# Mutating a nanobody against a Streptomyces sensor histidine kinase

The target is a sensor histidine kinase from an unclassified Streptomyces, and the sequence may cover just one domain. The binding site spans helices, strands and the loops between them.

Target sequence: MHDFVAHDISGIVVQAQAARFVAATDPAHAVLALERIEKAGLSALAAMDRTVRMLHGPEAAATEPLPDVSQLHLLVENFTVAGATEAHLDLPHPVTERLSREAGSVAYRIVVEGLTNIRRHAPDASRATVAFTPTATTVEIRITNDRGAGPSARRAPRSGGLGLPALTEHAQALGGTLAAGPHGDGGWQLTAVLPAAPPKEKSP

Starting nanobody (VHH): QVQLVESGGGLVRTGGSLRLSCAASGSSLSLLSFKWYRQAPGLQREWIATIYSNGRTSYASSVEGRFTGSRENEETVYLYLNNLEPEDTAVYYCEVIVLRTGESYWGQGTQVTVSS

Computed backbone of the complex, before any changes:
């Protein structure tokens, strides 16, 4: 719920930054960006309203806990439907049971930052993947994107957001790691490893 | 609780077509996303299509151009399998994700067999 809104706001910020960059030379694109921002804002408000009424009522919404990995499907879907990049989420069923509350919150924020960086630095990427790979004692989170074929694919990525240093410190505080860098032919990859509880024994 | 009913599988000749369906039922569900997978004997389960909550679709490269997903309503989706080849023989599975909770549910699968 909160994370759904945070993702929509991140997309709004990117659209607003892009529109400001071209407003003097292409005011028609600035107006178009404002229309997309309005639509995204209204969509976020509608989703918050439906979630609150359906699950908890007004008072419960004010006390909702921090987002966790159970909300990743909505986050990734909203990223895909709001823009040109198709994101695929590979989230194996038991991951939510294996991450602590704190690790789950950090994992969610890592995915938000990874998707925001794709929108900011690789807006012409056609495909992105968010993959969770559990091991005996960890979960690896890998966020990758391709280069795409548009005008930004011909340029070096601009330096941008400063969220990675703060998230790196949070991952390290939990005993994990976070790294980012180029991947494949012109793509980008963010990789995090977070500690996880051992898998449970097989159940019937 | 959510239950899924998959249907539409069967035996078809090379070049033939089938329509698979996946219907979710249960209490008070909205904002559902559907994914289609397939699993051939001895192979790992392969993602093939997603039908998003707003009706948009995406496809794995192995089926793009031949398979088409559509959404009939919030709880029911179809997958149209066209120009089928023997390599498309598999059990086809539907997964539904309740986006607000992250819970997912799976059908029992429907067999598609493509003869030469």
């Amino acid at each position: 719920m909160h994370d759904f809104v945070a993702h929509d706001i991140s997309g709004i910020v990117v659209q607003a930054q892009a529109a400001r960059f071209v407003a003097a030379t292409d005011p028609a694109h600035a107006v178009l960006a404002l229309e997309r921002i309005e639509k995204a804002g209204l969509s976020a408000l509608a989703a918050m309203d439906r979630t609150v009424r359906m699950l908890h009522g007004p008072e419960a919404a004010a006390t909702e806990p921090l987002p966790d990995v159970s909300q990743l499907h909505l986050l990734v879907e909203n990223f895909t439907v709001a823009g040109a990049t198709e994101a695929h989420l590979d989230l194996p069923h038991p991951v939510t049971e294996r991450l602590s509350r704190e690790a789950g919150s950090v994992a969610y924020r890592i995915v938000v930052e990874g998707l925001t960086n794709i929108r900011r630095h690789a807006p012409d990427a056609s495909r992105a993947t968010v993959a969770f790979t559990p091991t005996a004692t960890t979960v690896e989170i890998r966020i990758t994107n391709d280069r795409g074929a548009g005008p930004s694919a011909r340029r070096a990525p601009r330096s941008g957001g400063l969220g990675l240093p703060a998230l790196t410190e949070h991952a390290q505080a939990l005993g994990g790691t976070l790294a980012a860098g180029p991947h494949g032919d012109g793509g980008w990859q963010l990789t995090a490893v977070l500690p996880a509880a051992p898998p449970k024994e097989k159940s019937p | 609780q959510v239950q899924l009913v998959e249907s539409g599988g069967g035996l078809v000749r090379t070049g033939g077509s089938l329509r698979l369906s996946c219907a979710a039922s249960g209490s008070s569900l909205s904002l559902l996303s559907f994914k289609w997978y397939r699993q051939a004997p001895g192979l790992q389960r392969e993602w093939i299509a997603t039908i998003y909550s707003n009706g948009r679709t995406s496809y794995a490269s192995s089926v793009e151009g031949r398979f088409t997903g559509s959404r009939e309503n919030e709880e029911t989706v179809y997958l149209y399998l066209n120009n089928l080849e023997p390599e498309d023989t598999a059990v086809y599975y539907c997964e539904v994700i309740v986006l607000r909770t992250g819970e997912s549910y799976w059908g029992q699968g429907t067999q598609v067999t493509v003869s030469s």

All structures and effects on binding described here are computed predictions, with no laboratory measurement behind them. Residues are numbered sequentially along each chain, without an antibody numbering scheme. Each variant is compared with the parent sequence, the best design up to that point.

## S28L and T101N

Together, S28L in CDR1 and T101N in CDR3 are expected to reduce affinity sharply. The nanobody's S28 has no stable contact, and its T101 only grazes target S70. The variant cannot be placed reliably on the target, a result these sparse contacts do not explain.

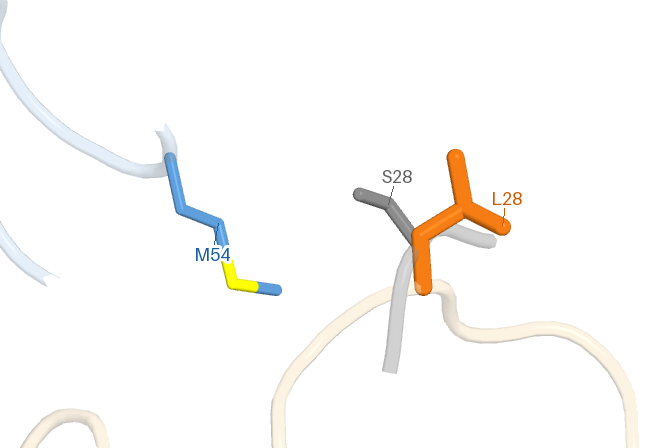
S28L is overlaid on the parent's pose near target M54, with the old side chain gray, the new one orange and the target blue. Here and below, any dashes link polar atoms that lie close in one sampled model; the discussion ignores those that don't recur across predictions.

## S53P and S104G

A large reduction in affinity is expected from S53P in CDR2 with S104G in CDR3. The parent's S53 hydrogen-bonds to target E77 through both backbone and side chain, while its S104 merely brushes target H93. No dependable complex emerges. Proline lacks both a hydroxyl and a backbone NH, which may matter, though its effect is not isolated.

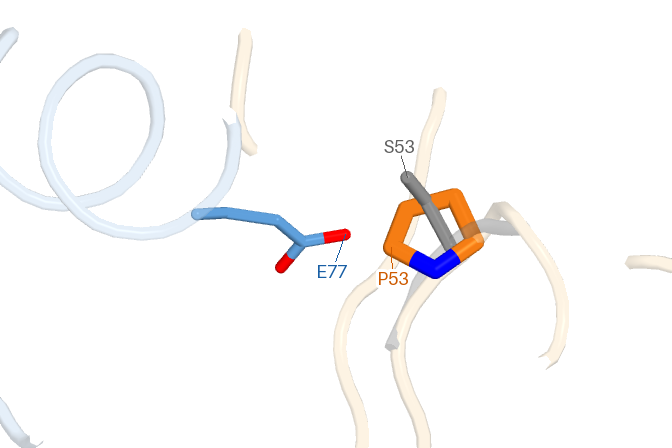
S53P is overlaid on the parent's pose beside target E77.

## R100G

The CDR3 mutation R100G is expected to reduce affinity. The arginine has no persistent partner on the target, yet the variant's placement is uncertain. Glycine might loosen the loop, but the contacts offer no explanation.

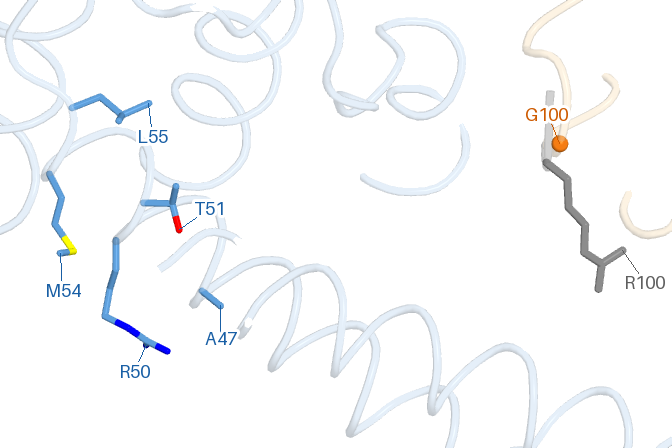
R100G is shown with target A47, R50, T51, M54 and L55.

## S58G

In CDR2, S58G is expected to enhance affinity. Serine rests against target E86, whereas glycine scarcely reaches it. The nanobody's Y52 now lies against E86 and hydrogen-bonds to it, and its R56 gains a hydrogen bond to the backbone of target A84. Removing the side chain plausibly lets these neighbors settle closer. S58G enters the parent sequence.

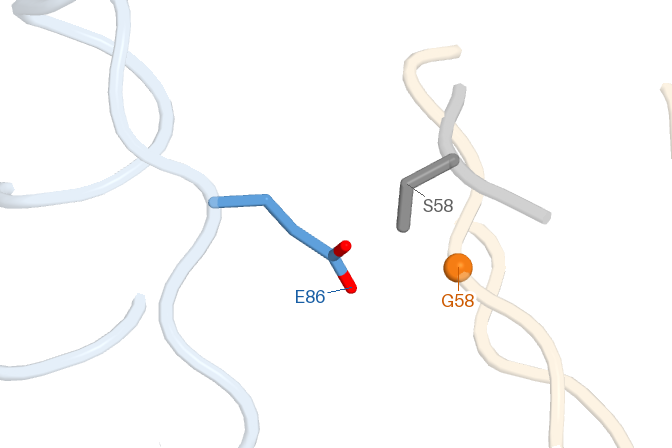
S58G is shown beside target E86.

## T101K

Affinity is expected to fall with T101K in CDR3. Threonine and lysine both just skim target S70, so the added charge finds no new partner. Elsewhere, the nanobody's R56 stops resting against target E86, though the link to this mutation is unclear.

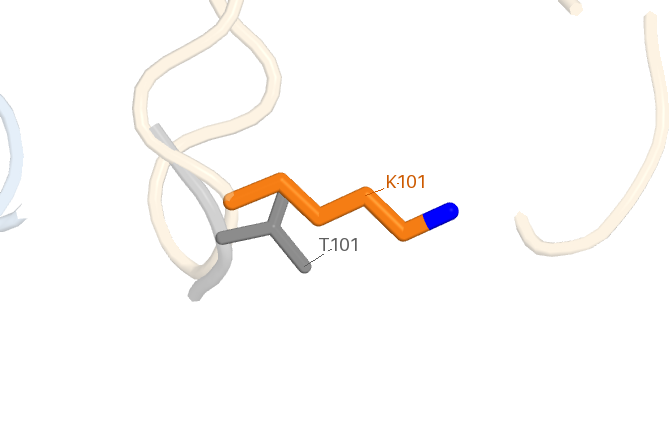
T101K is shown with no target residue near enough to draw.

## K35Q

K35Q, in CDR1, is expected to reduce affinity greatly. The lysine donates a hydrogen bond to the backbone of L89 in a target strand, and with glutamine no reliable binding arrangement is found. The shorter, neutral side chain probably cannot replace lysine's reach or charge.

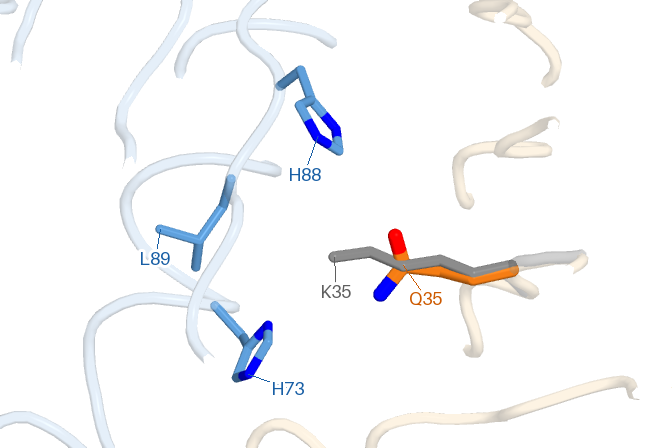
K35Q is overlaid on the parent's pose near target H73, H88 and L89.

## S53T and N54R

The adjacent CDR2 mutations S53T and N54R are expected to enhance affinity. Threonine retains a hydroxyl and preserves serine's hydrogen bonds and close fit with target E77. Arginine touches target V81 more lightly than asparagine does, and the nanobody's R56 loses its packing against target E86. These contacts do not account for the gain. Both mutations are carried forward.

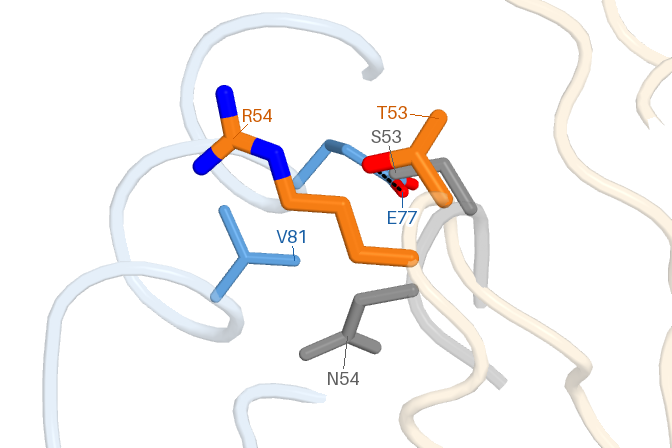
S53T and N54R are shown with target E77 and V81.

## T57V and S104R

Enhanced affinity is expected when T57V in CDR2 accompanies S104R in CDR3. Valine gives up threonine's faint contact with target E86. Where serine has no lasting contact, the long arginine reaches target H73 and H93 and hydrogen-bonds to the backbone of target L91.

The nanobody's R54 and R56 also settle against target V81 and E86, respectively. Arginine's reach is a likely contributor, although the two mutations are not separated here. Both join the parent sequence.

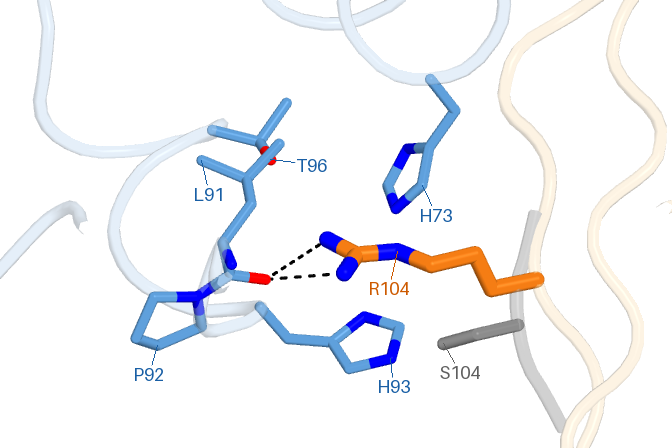
S104R is shown with target H73, L91, P92, H93 and T96.

## Y52Q and I97L

Combining Y52Q in CDR2 with I97L in CDR3 is expected to reduce affinity steeply. The tyrosine lies against target E77, T80 and E86, hydrogen-bonding to E86 and the A87 backbone, while the isoleucine meets target H73. The variant has no trustworthy placement. Loss of the broad aromatic ring is a plausible cause, but leucine's different branching could also contribute.

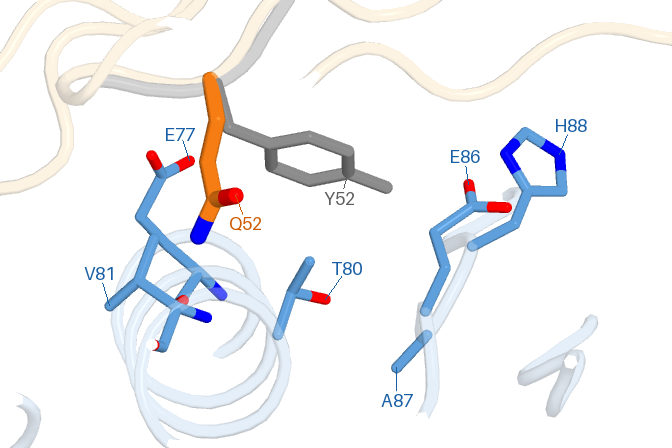
Y52Q is overlaid on the parent's pose near target E77, T80, E86 and A87.

## T101K in the updated parent sequence

In this background, T101K is expected to reduce affinity severely. Threonine still has only a glancing contact with target S70, but this time the lysine variant yields no convincing complex. The mutation is thus disfavored in both backgrounds, for reasons the contacts leave open.

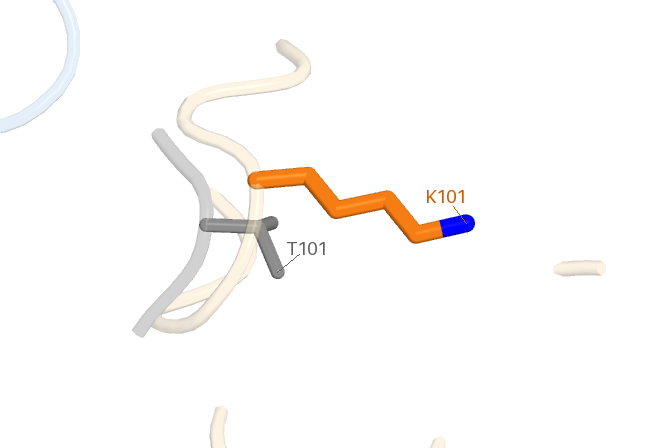
T101K is overlaid on the parent's pose, with no target residue close enough to draw.

## G58K and Y59W

A large drop in affinity is expected from G58K and Y59W in CDR2. The parent's G58 sits just within reach of target E86, and the backbone of its Y59 hydrogen-bonds to target R127. Although lysine could in principle pair with E86, the variant's position is unresolved. Added bulk may crowd this region, consistent with the earlier benefit of glycine.

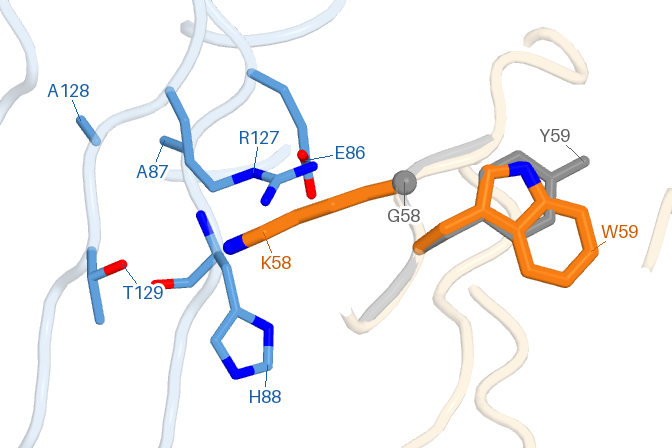
G58K and Y59W are overlaid on the parent's pose near target E86, H88 and R127.

## L31F and L99K

L31F in CDR1 and L99K in CDR3 are together expected to reduce affinity greatly. The nanobody's L31 only brushes target L74, but its L99 nestles against target H73, L74 and E77. No reliable complex is predicted. Burying a charge beside L74 may be costly, and the larger phenylalanine may also interfere.

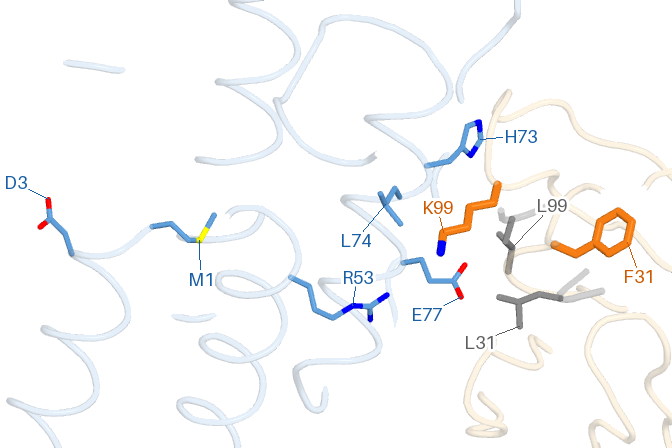
L99K and L31F are shown with target residues including H73, L74 and E77.

## R56K and L99Y

Affinity is expected to fall sharply with R56K in CDR2 and L99Y in CDR3. Arginine hydrogen-bonds to the backbone of target T80, G83 and A84 and leans on T80 and E86. Lysine, lacking the broad guanidinium group, retains only the T80 and G83 contacts. Tyrosine keeps leucine's contact with target L74 but trades H73 and E77 for target K39.

The nanobody shifts, bringing its L31 backbone into a hydrogen bond with K39 and its L32 against H73 and L74. Its S33 loses a hydrogen bond to E77, and its R104 leaves H73. The new contacts apparently fail to compensate.

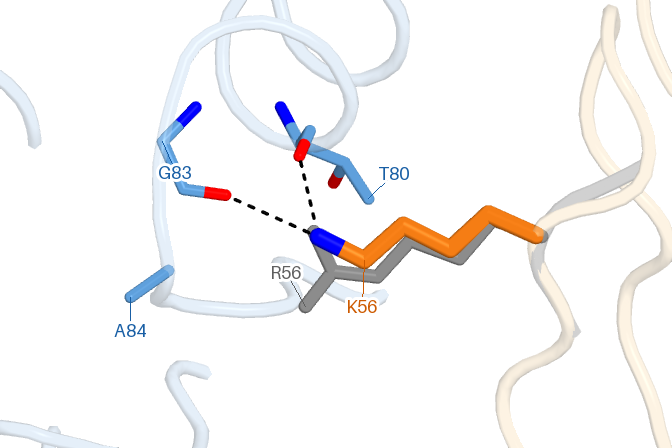
R56K is shown near target T80, G83 and A84, with the parent overlaid on the new pose.

## R56K and R104S

Pairing R56K with the reversion R104S is expected to reduce affinity. Lysine again loses target A84 and E86, serine forfeits the contacts with target H73, L91 and H93, and the nanobody changes position. This suggests that the arginines help anchor CDR2 and CDR3, without revealing each one's share.

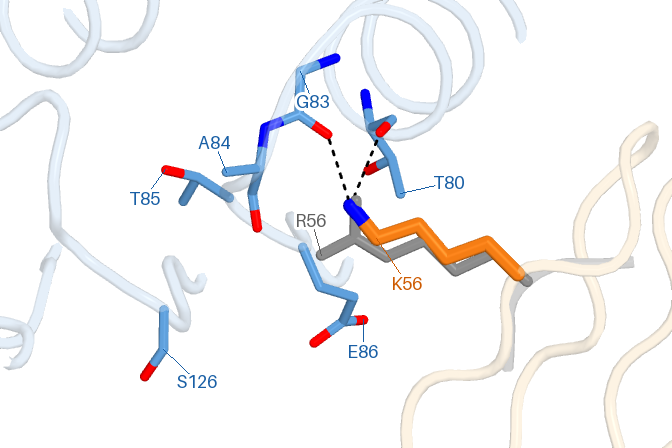
R56K is shown with target T80, G83, A84, T85, E86 and S126.

## Y52L and R104S

Y52L together with R104S is expected to reduce affinity drastically. Leucine cannot supply tyrosine's side-chain hydrogen bonds around target E86 and A87, and serine lacks arginine's reach toward target H73 and H93. The variant cannot be positioned with confidence. Since earlier parents form a modelled interface with S104, losing the tyrosine probably matters.

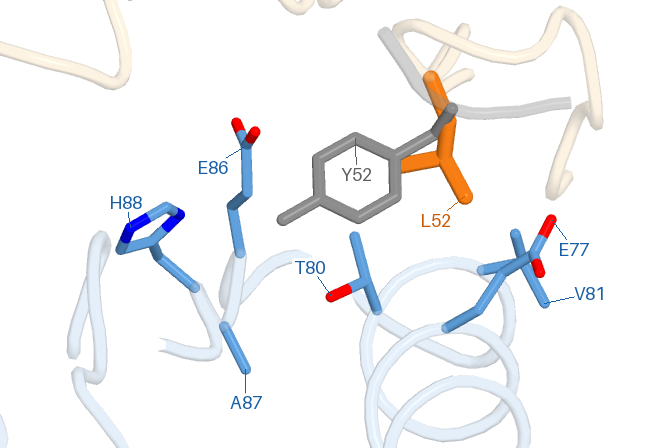
Y52L is shown with target E77, T80, V81, E86, A87 and H88.

## Y52H and T53I

Reduced affinity is expected from the CDR2 pair Y52H and T53I. Histidine keeps tyrosine's packing and its bond to target E86, adding a hydrogen bond to target E77 but losing the one to A87. Isoleucine, with no hydroxyl, holds E77 only through its backbone, and the nanobody shifts. The milder loss than in the glutamine and leucine variants hints that a polar ring partly substitutes for tyrosine, although the accompanying mutations differ.

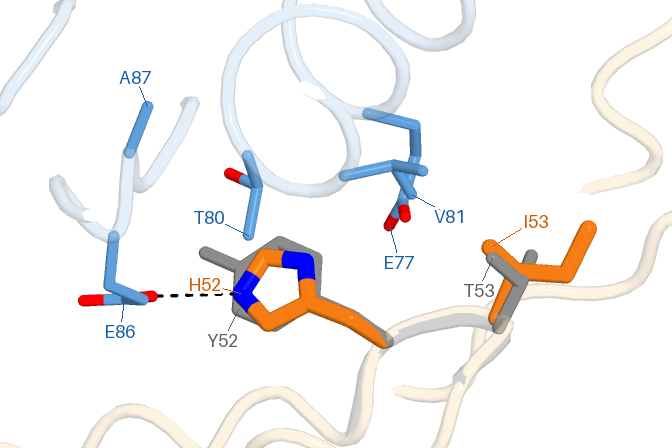
Y52H and T53I are shown near target E77, T80, E86 and A87, with the parent overlaid on the new pose.

## S33D and T101I

S33D in CDR1 with T101I in CDR3 is expected to reduce affinity strongly. The serine hydrogen-bonds to target E77, while the threonine hardly meets target S70. No credible placement remains. Aspartate would put a negative charge beside E77, making repulsion plausible, but T101I may contribute, since every variant altered at that position fares worse.

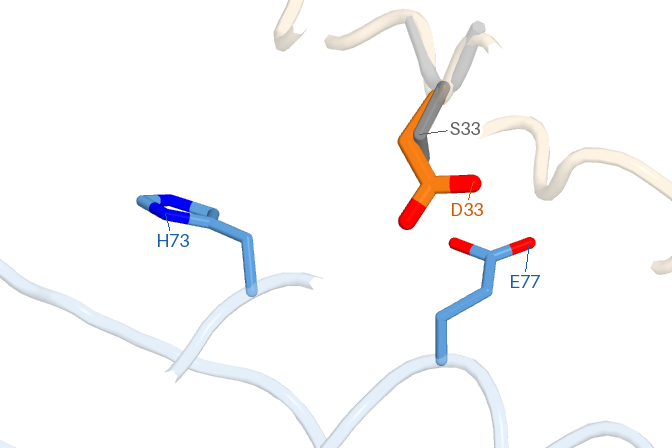
S33D is overlaid on the parent's pose near target H73 and E77.

## The design with S53T, N54R, T57V, S58G and S104R

The best design carries these five mutations, which together are expected to enhance affinity greatly over the starting nanobody. Its interface is predicted with confidence.

Final sequence: QVQLVESGGGLVRTGGSLRLSCAASGSSLSLLSFKWYRQAPGLQREWIATIYTRGRVGYASSVEGRFTGSRENEETVYLYLNNLEPEDTAVYYCEVIVLRTGERYWGQGTQVTVSS

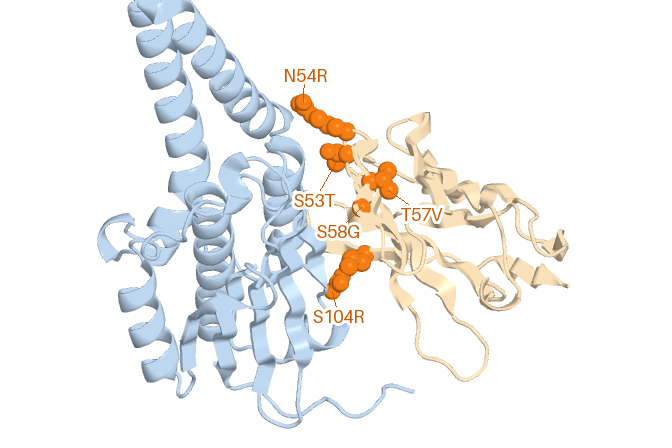
The final complex is shown with the target pale blue, the nanobody pale orange and the mutated side chains as orange spheres.

## What this target wants from a binder

The predictions favor hydrogen-bond donors around the target's acidic E77 and E86: small hydroxyl side chains at nanobody positions 33 and 53, and tyrosine at 52, with glycine at 58 apparently leaving room. They also favor long, basic side chains that reach the target's backbone, with nanobody K35 bonding to L89, R56 to T80, G83 and A84, and R104 to L91.

Packing completes the modelled interface. The nanobody's aliphatic I97 and L99 cover the target helix around H73 and L74, its framework W47 meets H88, and its R54 meets V81. Its Y59 backbone also bonds to target R127.

The predictions disfavor glutamine at nanobody position 35, glycine at 100 and lysine at 101, so even residues with little target contact call for care. With less certainty, because the mutations come in pairs, they also argue against an acid at 33, replacing Y52, losing the hydroxyl at 53, adding bulk at 58 and 59, placing a charged or aromatic residue at 99, and shortening the arginines at 56 and 104.